Mutating a nanobody against a bacterial PTS EIIA type-2 domain-containing protein

Target sequence: MINDIKWVQAQREATDWRQAVEIATRPLVAYGAAQPCYVNGIIENTLNWGPYYLIAPGIALPHARPEQGANYNQVSITTLRTPVAFGNEECDPVWLLLCVSATDPRQRTYFDHSAHQPVY

Starting nanobody, numbered sequentially along the chain: QVQLVESGGGLVQAGGSLRLSCAASGRTFGLVIMAWFRQAPGKEREFVAAVLVIGHIPYADSVKGRFTISRDNAKNTVFLQMNSLKPEDTAVYYCAALELTLRAGSFEYYLYWGQGTQVTVSS

All structures and changes in binding here are computed predictions, not measurements.

The first variant, L98M, scores far below the starting design, which remains the baseline. The binder's Leu98, in CDR3, rests against target Ile55, while the methionine version has no reliable pose. A longer, more flexible side chain may fit poorly here.

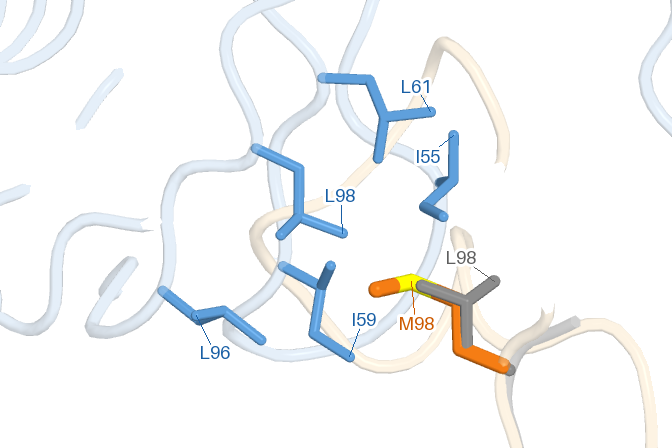
L98M overlaid on the earlier pose near target Ile55, Ile59 and Leu61, with the old side chain gray, the new one orange and target residues blue. Throughout, dashed lines are the polar contacts of just the one model drawn; only those that persist from model to model count as bonds in the text.

L98V/Y110I ranks worse than the baseline. In CDR3, the shorter Val98 gives up target Ile55 and only grazes Ile59 and Leu98. Ile110 loses the original tyrosine's contact with target Tyr110 and just brushes Asp112. Either loss could be responsible.

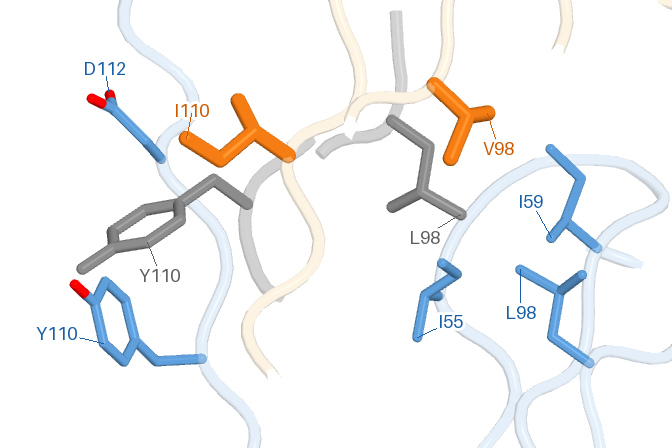
L98V/Y110I with target Ile55, Ile59, Leu98, Tyr110 and Asp112.

I54F/L102F is predicted to stabilize the complex and becomes the baseline. In CDR2, Phe54 keeps target Val8 and adds Asn3, Asp4 and Ile5. In CDR3, Phe102 keeps target Met1 and Asn73 and adds Gln74 and Ala102. The pose shifts, costing hydrogen bonds from binder His56 to target Thr79 and binder Gly105 to target Asp104. The rings' broader coverage plausibly outweighs this, though their contributions cannot be separated.

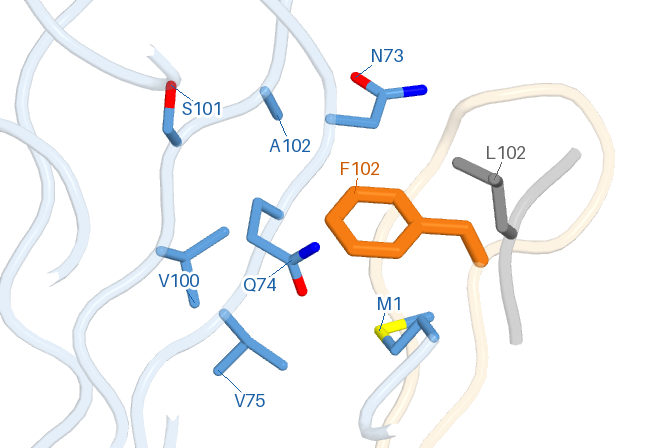
L102F with target Met1, Asn73, Gln74 and Ala102.

With G105E, the design scores far below the baseline. Gly105 in CDR3 only skims target Asn73 and Asp104, and the glutamate variant cannot be placed with confidence. Such light contacts explain little, but the loop in its present form may need glycine's flexibility.

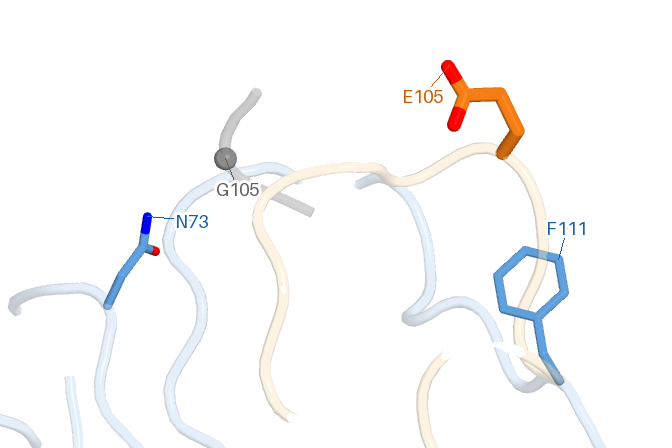
G105E overlaid on the earlier pose, with target Asn73 and Phe111.

A50L is predicted to destabilize the complex. At this CDR2 position, leucine turns a glancing contact with target Trp95 into proper packing. Other contacts rearrange, with some gained, while binder His56 loses target Val8 and binder Leu100 loses target Leu98. The extra bulk may disturb its neighbors more than it helps.

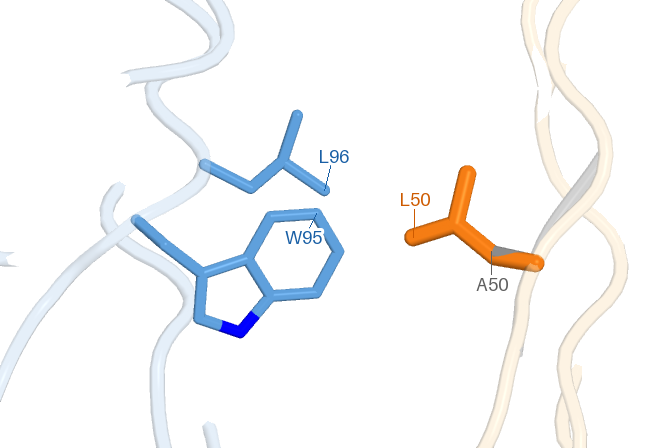
A50L with target Trp95 and Leu96, the old binder overlaid on the new pose.

V32Y/F102N/Y109R ranks far worse and yields no dependable pose. In the baseline, Val32 in CDR1 contacts target Ile77, Phe102 covers the patch around target Asn73, and Tyr109 in CDR3 lies against target Ile55, Leu61 and Tyr110. Putting polar or charged groups on these largely nonpolar contacts is a likely problem, but no single mutation can be blamed.

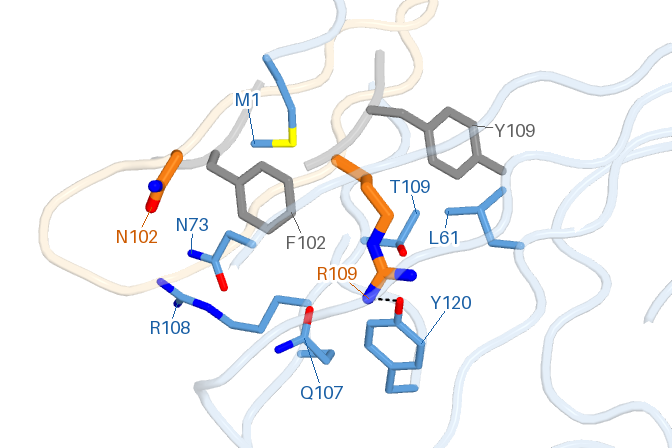
Y109R and F102N with target Met1, Leu61, Asn73 and Thr109.

Y109P/Y110K scores about level with the baseline and is not kept. Pro109 still meets target Ile55 and Leu61, but loses target Tyr110 and the backbone hydrogen bonds to Thr109 and Phe111. Lys110 drops the tyrosine's contact with target Phe111, while binder Phe107 picks up target Leu98. Nonpolar contact at 109 may matter more than the backbone pairing.

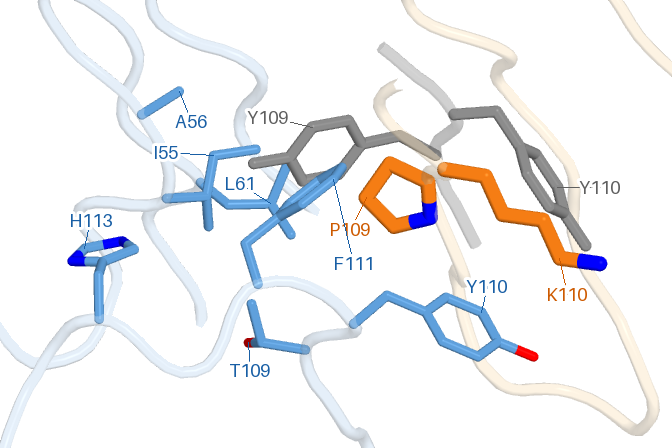
Y109P/Y110K with target Ile55, Leu61, Thr109 and Phe111.

F107E is predicted to destabilize the complex severely. Phe107 in CDR3 sits on target Leu61 and Val100, with a backbone hydrogen bond to Thr109. No convincing pose emerges with glutamate, probably because burying a charge against those hydrophobic residues is costly.

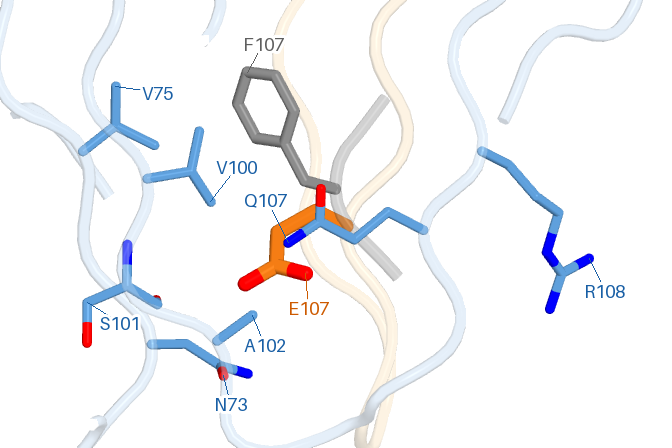
F107E with target Val75, Val100 and Ala102.

S106G scores above the baseline and replaces it. Ser106 in CDR3 only brushes target Asp104, Arg106 and Gln107, and Gly106 is just as lightly engaged, with Ala102 and Thr103. The pose shifts, however, bringing binder Ile33, Leu52 and Leu98 onto target Leu98, Leu96 and Ile55, respectively. A more flexible loop may let these hydrophobic residues settle.

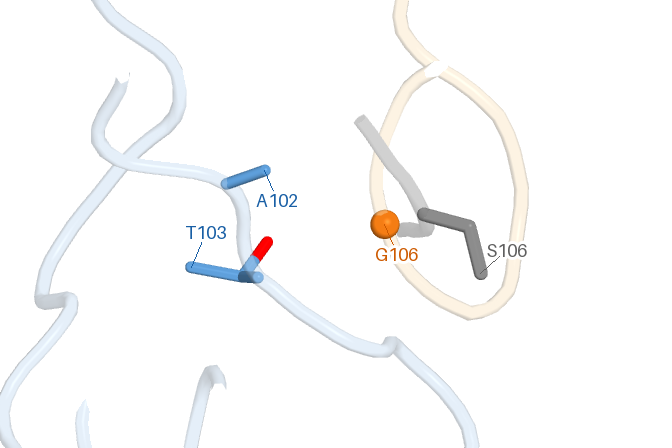
S106G with target Ala102 and Thr103, the old binder overlaid on the new pose.

P58R/G106S ranks about the same, so the baseline stands. In CDR2, Arg58 keeps proline's contact with target Trp95 and adds hydrogen bonds to the backbone of Leu80 and Arg81. The restored Ser106 contributes only faint contacts, and binder Ile33 loses target Leu98. A useful arginine may be offsetting the loss of glycine.

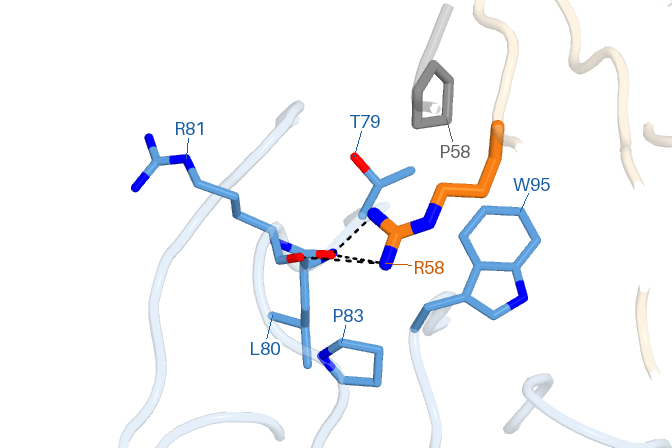
P58R with target Leu80, Arg81 and Trp95.

For H56G/G106S, the prediction is a far less stable complex. His56 in CDR2 lightly touches target Val8 and Ala10, and glycine retains only Ala10. With Ser106 back, all three hydrophobic contacts gained with S106G disappear. The reversion probably contributes, and glycine at 56 may also loosen CDR2.

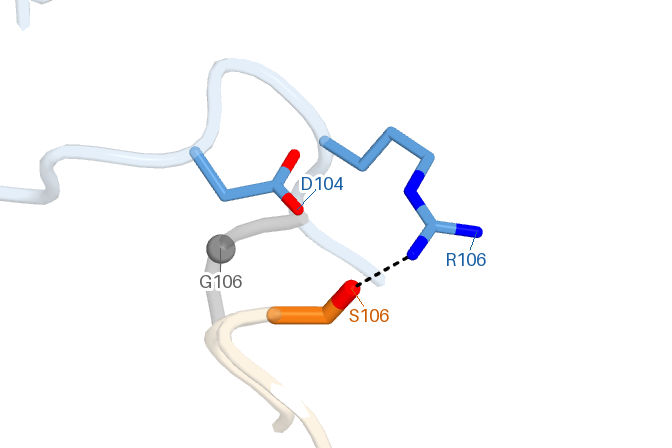
G106S with target Asp104 and Arg106, the old binder overlaid on the new pose.

F54W/F102T scores far below the baseline. Trp54 keeps target Val8 but trades Asn3, Asp4 and Ile5 for Ile2 and Ile77. Phe102 spans target Met1, Asn73, Gln74, Val75, Val100 and Ala102, whereas the small Thr102 reaches only Met1. That lost coverage is a plausible cause, although tryptophan may share the blame.

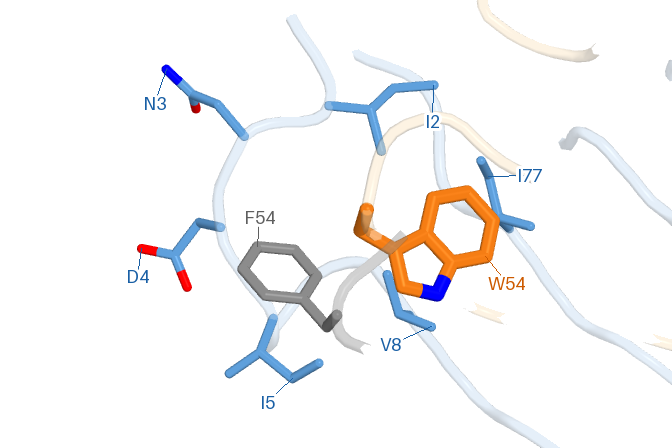
F54W with target Ile2, Ile5, Val8 and Ile77.

L98F/G105A ranks far worse than the baseline. Phe98 retains target Ile55 and Leu98 and adds Leu61, while Ala105, like the glycine, stays at the fringe near target Asp104. The contacts do not explain the drop. Still, every replacement of binder Leu98 has appeared in a poorer variant, suggesting a requirement for shape.

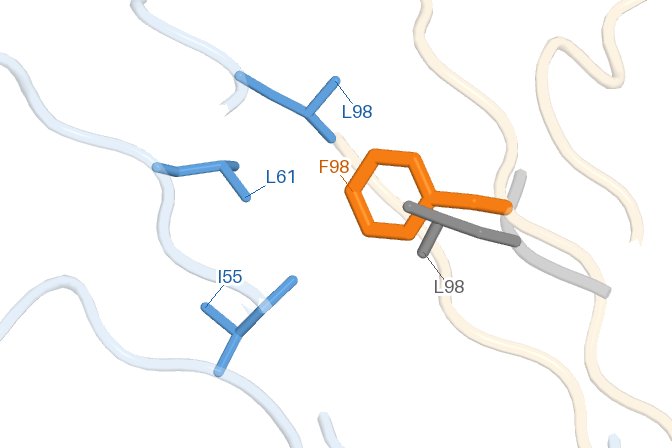
L98F with target Ile55, Leu61 and Leu98.

P58R/G105E/Y110N is predicted to stabilize the complex and is carried forward. Arg58 keeps target Trp95 and adds a hydrogen bond to the Leu80 backbone, and binder Leu52 also gains Trp95. Glu105 only grazes target Pro105, and neither tyrosine nor asparagine at 110 makes a lasting contact. Arg58 offers the most visible explanation but is never tested alone. G105E fared very badly earlier, so its effect depends on context, perhaps on the neighboring Gly106 now supplying flexibility.

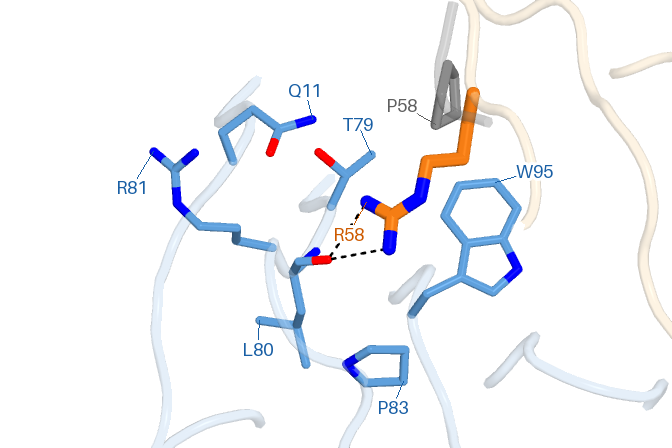
P58R with target Thr79, Leu80, Arg81 and Trp95.

F107L scores below the new baseline. Leu107 keeps target Val100 and gains a backbone hydrogen bond with Arg108, but no longer reaches Leu61. The pose shifts, and binder Ile33 and Leu100 both lose target Leu98. Hydrophobicity alone seems insufficient here without the ring's size.

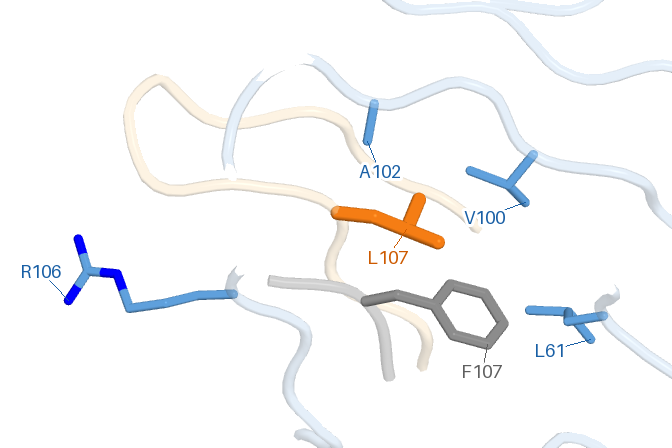
F107L with target Leu61, Val100 and Ala102.

F29Y leaves the predicted stability essentially unchanged and is not adopted. Neither residue at this CDR1 position stays in contact with the target, so the added hydroxyl has no obvious partner.

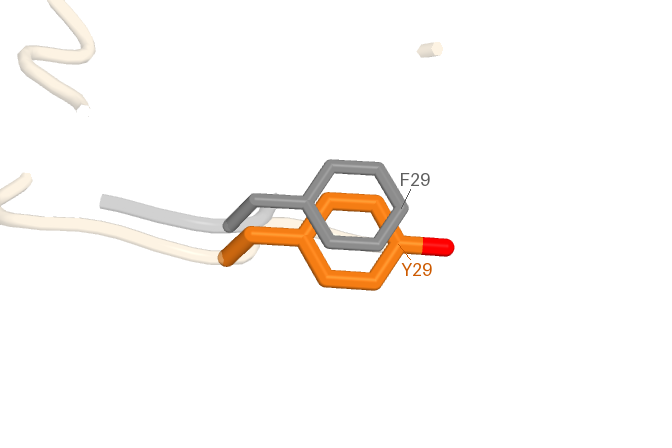
F29Y, with no target residue close enough to draw.

The best design overall carries I54F/P58R/L102F/G105E/S106G/Y110N. It ranks far better than the start, and its interface is predicted with confidence.

Final sequence: QVQLVESGGGLVQAGGSLRLSCAASGRTFGLVIMAWFRQAPGKEREFVAAVLVFGHIRYADSVKGRFTISRDNAKNTVFLQMNSLKPEDTAVYYCAALELTFRAEGFEYNLYWGQGTQVTVSS

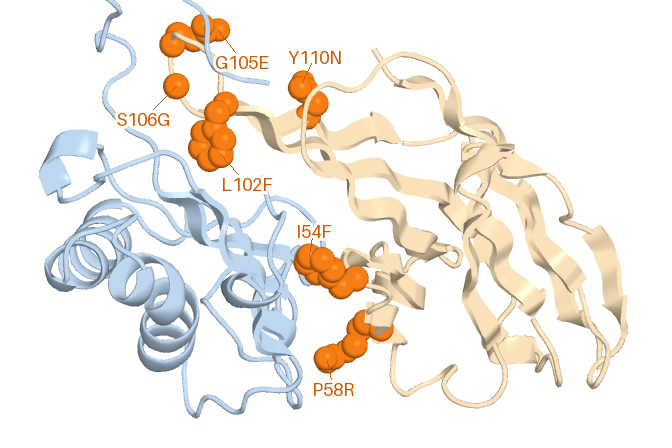
The final complex, with the target pale blue, the binder pale orange and side chains that differ from the start as orange spheres.

The predictions favor a binder that covers this target's hydrophobic strands and adjoining loops with well-fitted nonpolar side chains. In CDR3, that means Leu98 against target Ile55, Leu100 against Leu61, Val75 and Leu98, Phe102 across Asn73 to Val75, Val100 and Ala102, and Phe107 on Leu61 and Val100. Binder position 109 keeps nonpolar contact with target Ile55 and Leu61, using tyrosine or possibly proline.

In CDR2, the favored arrangement has Phe54 on the target's N-terminal stretch and Arg58 hydrogen bonding to the target Leu80 backbone. Arg58 also joins binder Phe47, Ala50 and Leu52 around target Trp95. Glycine is preferred at binder position 106, apparently for the packing it permits elsewhere, while 29 and 110 look tolerant.

The predictions argue against replacing binder Leu98, enlarging Ala50, shrinking or charging Phe107, putting a small polar residue at 102, or removing Gly105 while 106 is still serine. An added contact does not ensure a better design, especially when it comes at the expense of the central hydrophobic packing.